# Antibody Fv substitutions against the POTRA domain of outer envelope protein 80

Target, the POTRA domain of chloroplastic outer envelope protein 80 from Arabidopsis thaliana: AEVNNISIRFLDRKTGEPTKGKTSPETILRQLTTKKGQVYSMLQGKRDVDTVLAMGIMEDVSIIPQPAGDSGKVDLIMNCVER

Starting antibody Fv: VH: EVQLVQSGAEVKKPGESLKISCKGSGYTFRYFSIGWVRQMPGKGLEWMGIIDLENSYTRYSPSFQGQVTISADKSITTAYLQWSSLKASDTAMYYCARAKNLPYGPYNYWGQGTLVTVSS VL: DIVMTQTPLSSPVTLGQPASISCRSSQSLEISSRSSALSWLQQRPGQPPRLLIYKASNRASGVPDRFSGSGAGTDFTLKISRVEAEDVGVYYCMQSVQWPATFGGGTKVEIK

Predicted structure:
């Protein structure tokens, strides 16, 4: 499926609820090889998760693909738990 | 304290409708998904589907598509599972569960279960 | 659909002895080089399921350290280092990497 949107979400370690986060989302997005408009590759997504973890400031990172409405595209949410 | 409290046990006849509920408390309801799981008597767990409350998506296992409706009322922090016409094969325990930080699981909080008995 | 196969179906154990439960998936559950989207659930008799382990090896809050998970890719193991009476029940593995989510068939742990 084609990537419609990529977003960064920071999660609270204890509650799992969204939080503001200390890291600029742009700093994280800049590290990714996956881009809007490309066909999503799970291999590429796995490599992007590893790249963000290698920054050393995250406790946990995951990518959650979700359907982008009825478009046939996918929205990617990168969930980040900061140290 | 996060809690999911389900509606009470039901005894129904085939052909009747039913709507069971799962009320969440102790957390911000719209940030998490609620999934439904069936457990037939003496059997394992079956994933039925999930409602993502933030973006209003409902997705069903292929085995349950068209068989049940999953819905929610955010104003009272309640998710629902409903049948328009029950069959005897719908007799089972039904659990709701909150997805930790994914739309499909893992489920970190579970309701107490609602036993549905459908018999003539 | 990703098929999850558990073995054994039943695991009678002596109190204080270890138990080991295997789960195999039909496809890789890796979500990064270091994690797989595999969970273990415990269901005690008459109770709802309870999350024990997520991402293959992480204990959920309040889970005793006698429970440990291991494995990656397609092969996973849940171990109970010293089985206690309260550990009687059915254990399920579950994948959450792709729709639809799927469970293993369950492994009953009981005291012999």
């Amino acid at each position: 499926a084609e990537v419609n949107n990529i977003s960064i979400r920071f999660l609270d370690r204890k509650t799992g609820e969204p939080t503001k986060g200390k890291t600029s989302p742009e700093t994280i997005l800049r590290q990714l090889t996956t881009k809007k408009g490309q066909v999503y590759s799970m291999l590429q997504g796995k490599r992007d998760v590893d790249t963000v973890l290698a920054m050393g400031i995250m406790e946990d990172v995951s990518i959650i693909p979700q359907p982008a409405g009825d478009s046939g595209k996918v929205d990617l949410i990168m969930n980040c738990v900061e140290r | 304290e996060v809690q999911l409290v389900q509606s009470g046990a039901e005894v129904k006849k085939p052909g009747e409708s039913l709507k069971i509920s799962c009320k969440g408390s102790g957390y911000t309801f719209r940030y998490f998904s609620i999934g439904w799981v069936r457990q037939m008597p003496g059997k394992g767990l079956e994933w039925m589907g999930i409602i993502d409350l933030e973006n209003s998506y409902t997705r069903y296992s292929p085995s349950f598509q068209g068989q049940v409706t999953i819905s929610a009322d955010k104003s009272i922090t309640t998710a629902y599972l409903q049948w328009s016409s029950l069959k005897a094969s719908d007799t089972a325990m039904y659990y709701c569960a909150r997805a930790k930080n994914l739309p499909y699981g893992p489920y970190n909080y579970w309701g107490q279960g609602t036993l549905v008995t459908v018999s003539s | 659909d990703i098929v999850m196969t558990q073995t054994p179906l039943s695991s009678p154990v002596t109190l204080g002895q270890p138990a080991s439960i295997s789960c195999r998936s039909s496809q890789s559950l890796e979500i990064s080089s270091r994690s797989s989207a595999l969970s273990w659930l415990q269901q005690r008799p008459g109770q709802p399921p309870r999350l024990l382990i997520y991402k293959a090896s992480n204990r959920a809050s309040g889970v005793p350290d006698r429970f440990s998970g291991s494995g990656a890719g397609t092969d996973f193991t849940l171990k109970i280092s010293r089985v206690e009476a309260e550990d009687v029940g059915v254990y399920y593995c579950m994948q959450s990497v792709q729709w639809p989510a799927t469970f293993g068939g369950g492994t009953k742990v009981e005291i012999k």

In the starting model, the heavy chain (HC) met a target loop at G16, E17 and P18, along with strand residues R9, L11, I64, Q66 and P67. The light chain (LC) reached a target helix at K46, V49 and D50 and formed a salt bridge with target D60. Numbering is sequential along each chain and follows no antibody scheme.

All structures and binding changes were computed predictions, not measurements. Each candidate was built on the working design, the best at that point, and compared with it.

## The HC loops and CDR-L3

Once HC Y31E and HC Y57M were introduced, the Fv became a far weaker binder in the prediction. HC Y31 had rested against target E17 and P18, and HC Y57 against target P67, but the candidate could not be placed reliably. A glutamate beside target E17 may have added charge repulsion to the loss of two aromatic rings, although the substitutions were not separated. Neither was kept.

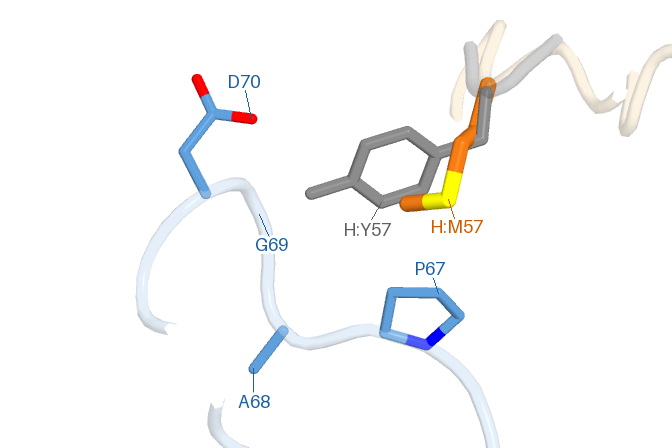
HC Y57M, laid onto the earlier pose, is shown near target P67, A68, G69 and D70, with the old side chain gray, the new one orange and target residues blue. Throughout, dashed lines are the polar contacts of just the one model drawn; the description keeps to bonds found in a majority of the models.

The HC L102I substitution was about neutral for predicted affinity and was not retained. Leucine and isoleucine both only grazed target I64, so moving the branch of this CDR-H3 side chain probably altered little buried surface.

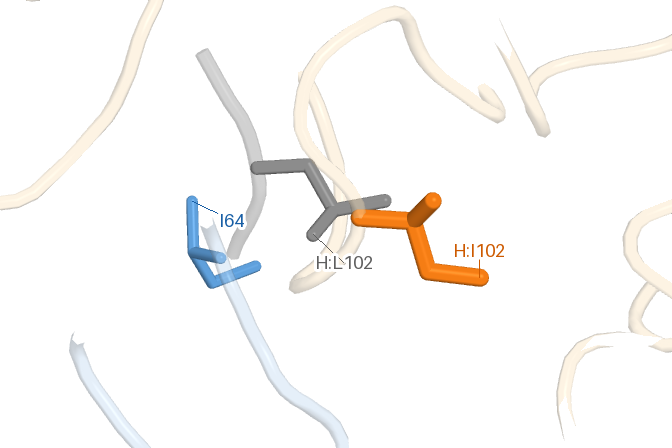
HC L102I is shown beside target I64.

For the combination of HC Y57R, HC K100A, HC G105F and LC Q98W, the predicted binding verdict was favorable. LC Q98 had made no stable contact, whereas the tryptophan lay against target Y40, M42 and P65, a largely nonpolar patch suited to a broad ring. HC R57 gave up the tyrosine's packing with target P67 and only brushed G69. HC positions 100 and 105 had no lasting contact before or after.

Elsewhere, HC N101 gained a hydrogen bond to the target G16 backbone, HC P103 met target S62 and LC W99 met target P65, while LC S32 left target V49. The new tryptophan was a plausible contributor, but this comparison could not apportion the gain. All four substitutions entered the working design.

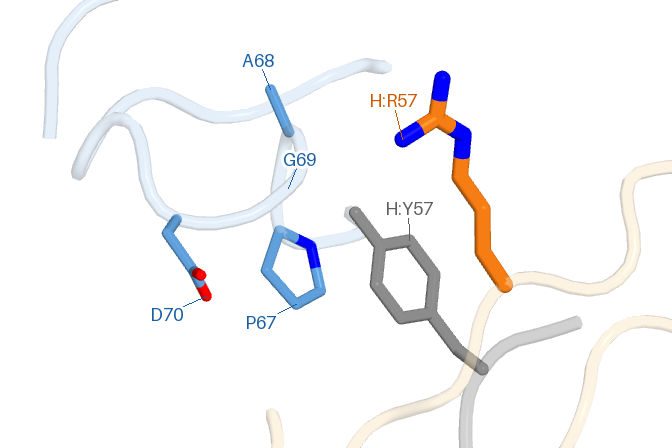
HC Y57R is shown with target P67, A68, G69 and D70.

## The LC loops and CDR-H1

According to the prediction, the LC S33I candidate bound far worse than the working design. The serine had hydrogen-bonded to target D50 through both backbone and side chain, and the candidate had no dependable binding orientation. Isoleucine lacks a hydroxyl and would put nonpolar bulk beside a carboxylate, which probably disrupted this attachment to the helix. The serine stayed.

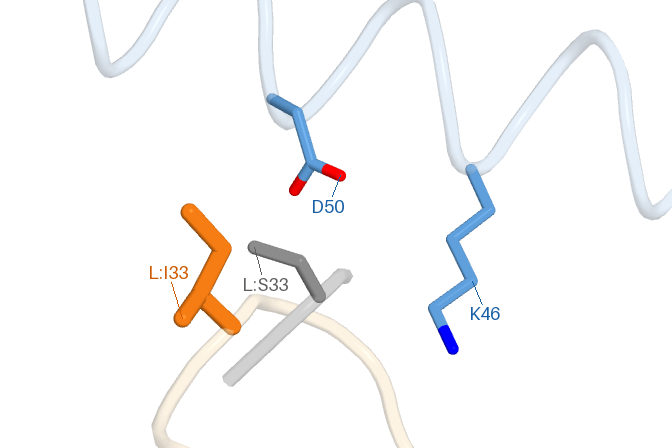
LC S33I is shown with target K46 and D50.

For the LC W99L candidate, predicted affinity fell sharply relative to the working design. The tryptophan had spanned target P65, Q66, P67 and V74, whereas leucine held no stable contact. Packing also disappeared between HC N101 and target L11, and between LC W98 and target Y40. Leucine was apparently too small to cover this surface despite being hydrophobic, and it was rejected.

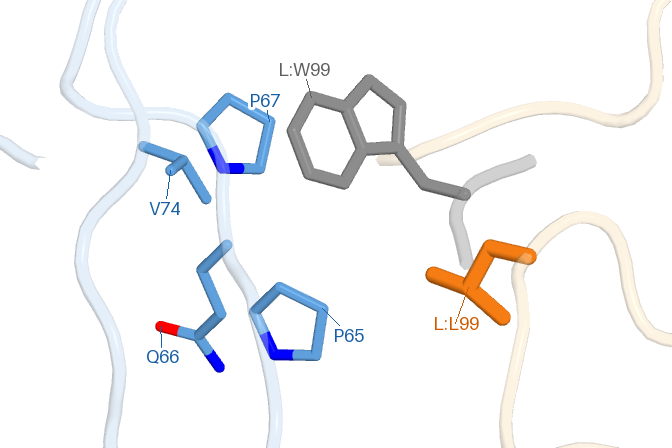
LC W99L is shown with target P65, Q66, P67 and V74.

The Fv was next modified through HC Y27F and HC Y31I, and its computed affinity dropped steeply. HC Y27 had only skimmed target E17, while HC Y31 had lain against E17 and P18. The new complex was too uncertain for contacts to be assigned. As with the earlier glutamate, losing the ring at HC position 31 was a possible cause, but a second substitution again confounded the reading. Both tyrosines stayed.

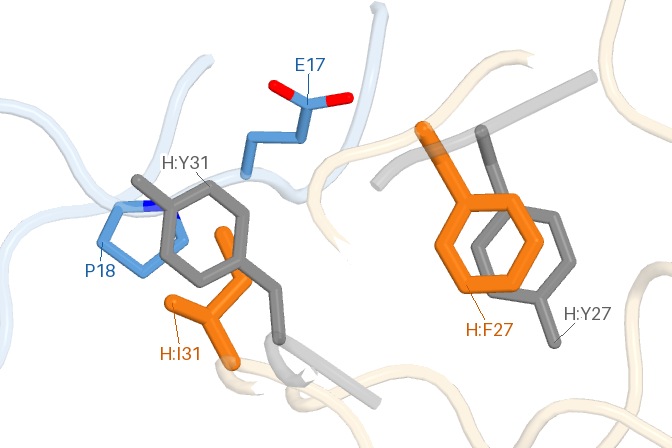
HC Y31I and HC Y27F are shown with target E17 and P18.

## CDR-H2 and the aromatic contacts

With HC D52Y and HC Y104G introduced, the Fv became a tighter binder in the model. HC D52 had made only marginal contact with target Q66 in the working design, whereas tyrosine settled against both Q66 and P67. Glycine at HC position 104 gave up packing with target D60, but HC F105 now reached target I64 and HC R57 closed on target G69. Ring packing against proline, a more pliable CDR-H3, or both may have helped. The pair was carried forward.

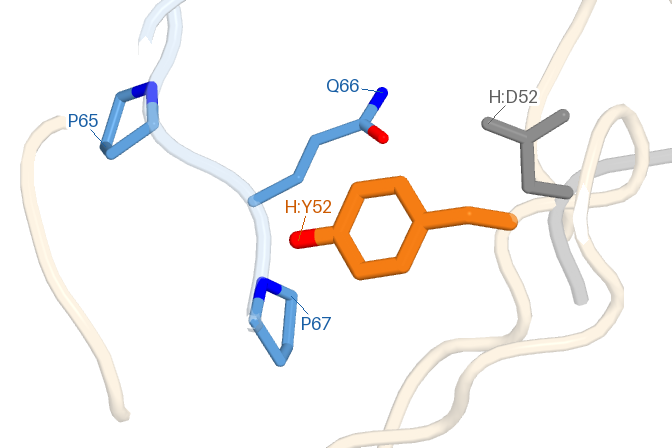
HC D52Y is shown with target P65, Q66 and P67.

The HC Y52F substitution left predicted affinity essentially unchanged. Phenylalanine preserved the packing with target Q66 and P67, suggesting that the ring mattered more than its hydroxyl. A hydrogen bond from the HC N101 backbone to target N79 was lost at no evident cost. The working design kept tyrosine.

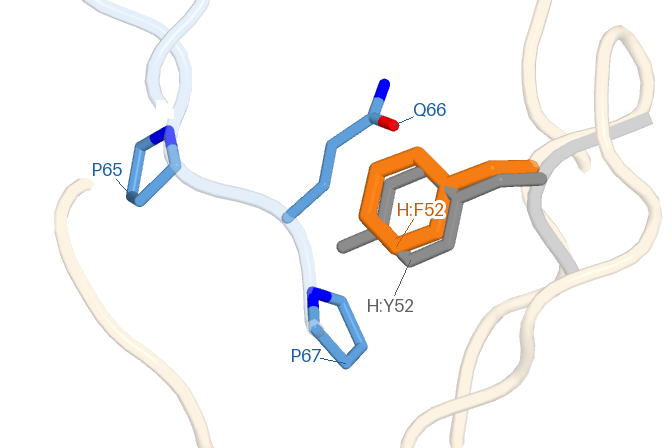
HC Y52F is shown with target P65, Q66 and P67.

Taking HC Y31S, HC R57Y, HC F105G and LC W99L together, the computed verdict on binding was strongly unfavorable. HC S31 kept target P18 but lost E17, HC G105 lost target I64, and LC L99 retained only target P67. Target M42 passed from LC V97 to LC W98. Where arginine had met target G69, the restored HC Y57 lay against P67, G69 and D70 and hydrogen-bonded to D70 and the G69 backbone. Those added contacts seemingly could not offset the removal of aromatic side chains elsewhere, and the set was discarded.

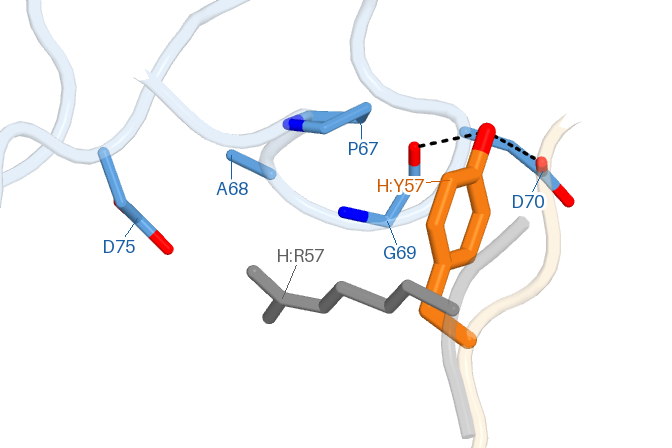
HC R57Y is shown with target P67, A68, G69, D70 and D75.

The prediction had the LC W98Q candidate binding much worse than the working design. The tryptophan had covered target Y40 and P65, whereas glutamine met only M42. This reversal isolated one of the four substitutions adopted together earlier and indicated that the large ring mattered, probably by burying nonpolar surface. LC W98 was retained.

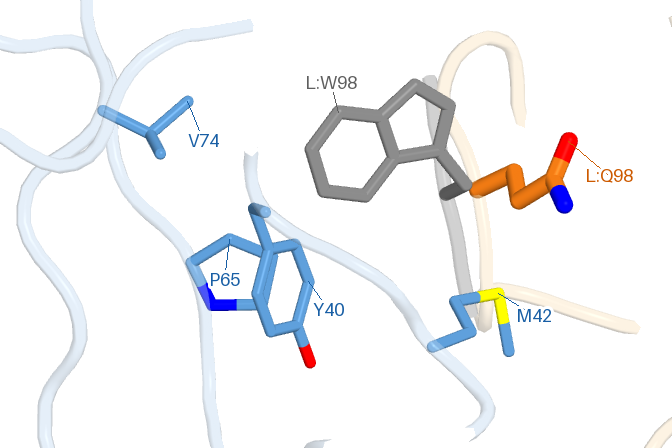
LC W98Q is shown with target Y40, M42, P65 and V74.

For the candidate carrying HC Y27G and HC Y52F, modelled affinity fell. HC F52 still lay against target Q66 and P67, and its neutral result alone pointed to HC Y27G as the likelier cause. Glycine lost only a faint contact with target E17, but HC Y31 and HC F32 also left that residue, and HC T28 exchanged its backbone hydrogen bond to it for packing. HC Y27 may therefore have supported the shape of CDR-H1. Neither substitution was kept.

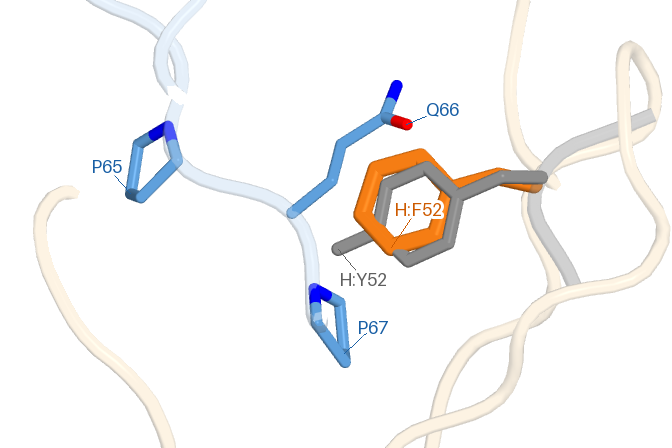
HC Y52F is shown beside target P65, Q66 and P67.

## CDR-H3 and CDR-L3

The Fv was then altered through HC P103G, and its predicted affinity rose. Proline had rested against target D60 and S62, while glycine only grazed D60. Its neighbors gained, however, as HC L102 reached target L11 and V81 and HC F105 extended to target S62. Removing proline's backbone constraint probably let the loop seat these larger hydrophobic side chains. This candidate became the working design.

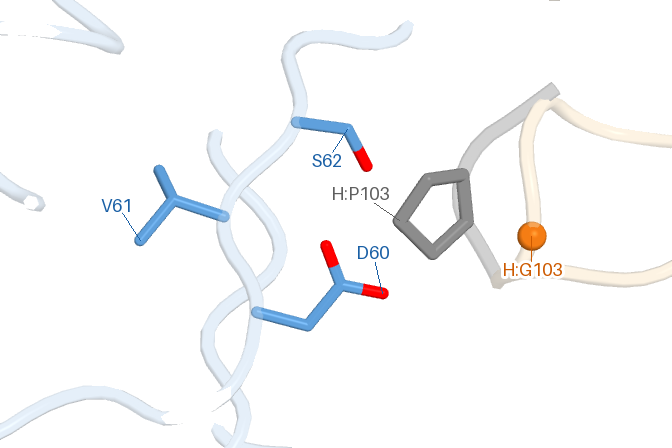
HC P103G is shown with target D60, V61 and S62.

Once HC N101W, HC F105G, LC W98Q and LC W99D were introduced, the Fv was predicted to be a much weaker binder. HC N101 had hydrogen-bonded to target G16 and N79, whereas tryptophan only brushed L11 and N79. The other three positions lost all stable contact, giving up target S62 and I64 and the patch around P65. The Fv shifted, bringing HC L102 against target R9 and P18 with a backbone hydrogen bond to N79. HC R57 lost its hydrogen bond to the target P67 backbone, its packing with A68 and its salt bridge with D75. The combined loss of rings probably unseated the Fv, and the set was rejected.

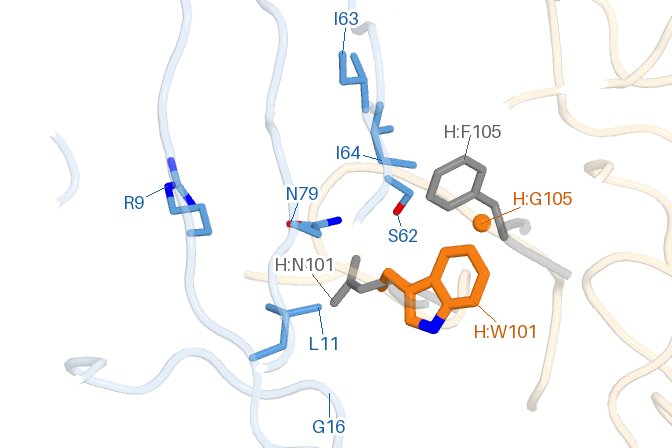
HC N101W and HC F105G are shown with target R9, L11, G16, S62, I63, I64 and N79.

The HC L102I substitution, repeated in the remodelled loop, was again about neutral for predicted affinity. Isoleucine kept the leucine's contacts with target L11 and V81 and added G16. Either branched hydrophobic side chain appeared adequate, and leucine remained.

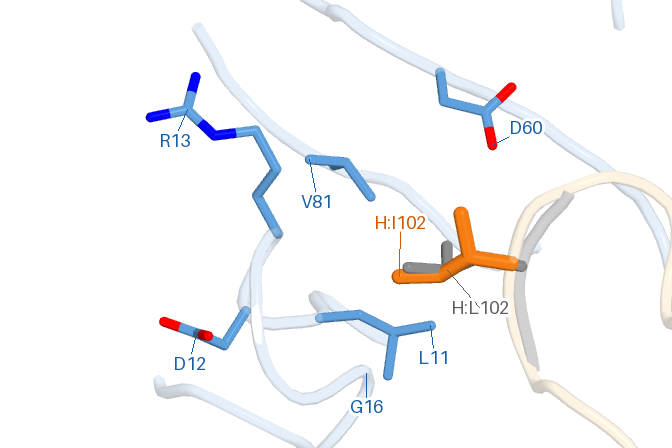
HC L102I is shown with target residues including L11, G16 and V81.

For HC Y52E, HC F105L, LC V97L and LC W99L together, the predicted binding verdict was very unfavorable. HC E52 lost target P67 and scarcely reached Q66. None of the leucines held a stable contact, whereas HC F105 had covered target S62 and I64, LC V97 target M42, and LC W99 target P65 through P67 and V74. LC S32 regained target V49, while HC R57 left target A68. The result again suggested that leucine could not replace broad rings here, although individual effects were unresolved. None was adopted.

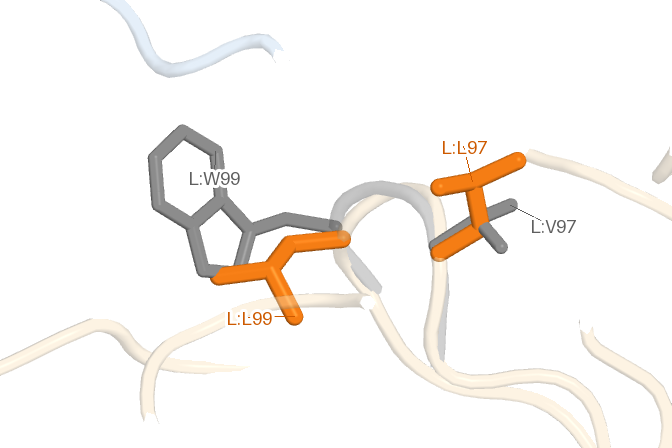
LC W99L and LC V97L are shown with the earlier Fv laid onto the new pose and no target residue in view.

## The interface as a whole

The best design carried HC D52Y, Y57R, K100A, P103G, Y104G and G105F, together with LC Q98W. It was predicted to bind far better than the starting Fv, and its interface was modelled with confidence.

Final sequence: VH: EVQLVQSGAEVKKPGESLKISCKGSGYTFRYFSIGWVRQMPGKGLEWMGIIYLENSRTRYSPSFQGQVTISADKSITTAYLQWSSLKASDTAMYYCARAANLGGFPYNYWGQGTLVTVSS VL: DIVMTQTPLSSPVTLGQPASISCRSSQSLEISSRSSALSWLQQRPGQPPRLLIYKASNRASGVPDRFSGSGAGTDFTLKISRVEAEDVGVYYCMQSVWWPATFGGGTKVEIK

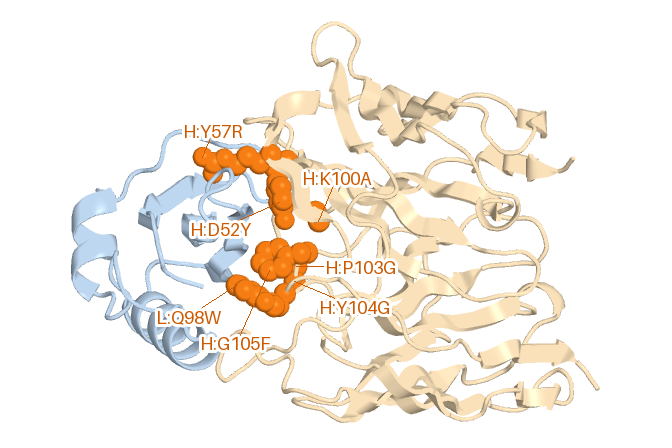
The final complex is shown with the target pale blue, the Fv pale orange and side chains that differ from the start as orange spheres.

The predictions favored broad aromatic side chains along the target strand from S62 to P67 and the neighboring Y40, M42 and V74. The evidence was clearest for LC W98 and LC W99, each tested alone. Tyrosine and phenylalanine served about equally at HC position 52, while support for HC F105 and HC R57 came only from combined substitutions. In CDR-H3, the predictions favored glycine over proline at HC position 103, beside leucine or isoleucine at 102.

Around this core, the favored design kept the small, polar LC S33 at target D50 and the rings of HC Y31 and HC F32 along target G16 to P18. HC T28, N55 and N101 supplied hydrogen bonds. Salt bridges joined HC E54, HC R57, LC E30 and LC K55 to target R9, D75, K46 and D60, respectively, although none was tested alone. The predictions argued against shrinking either CDR-L3 tryptophan, placing nonpolar bulk beside target D50 and, less conclusively, removing the rings at HC positions 27 and 31.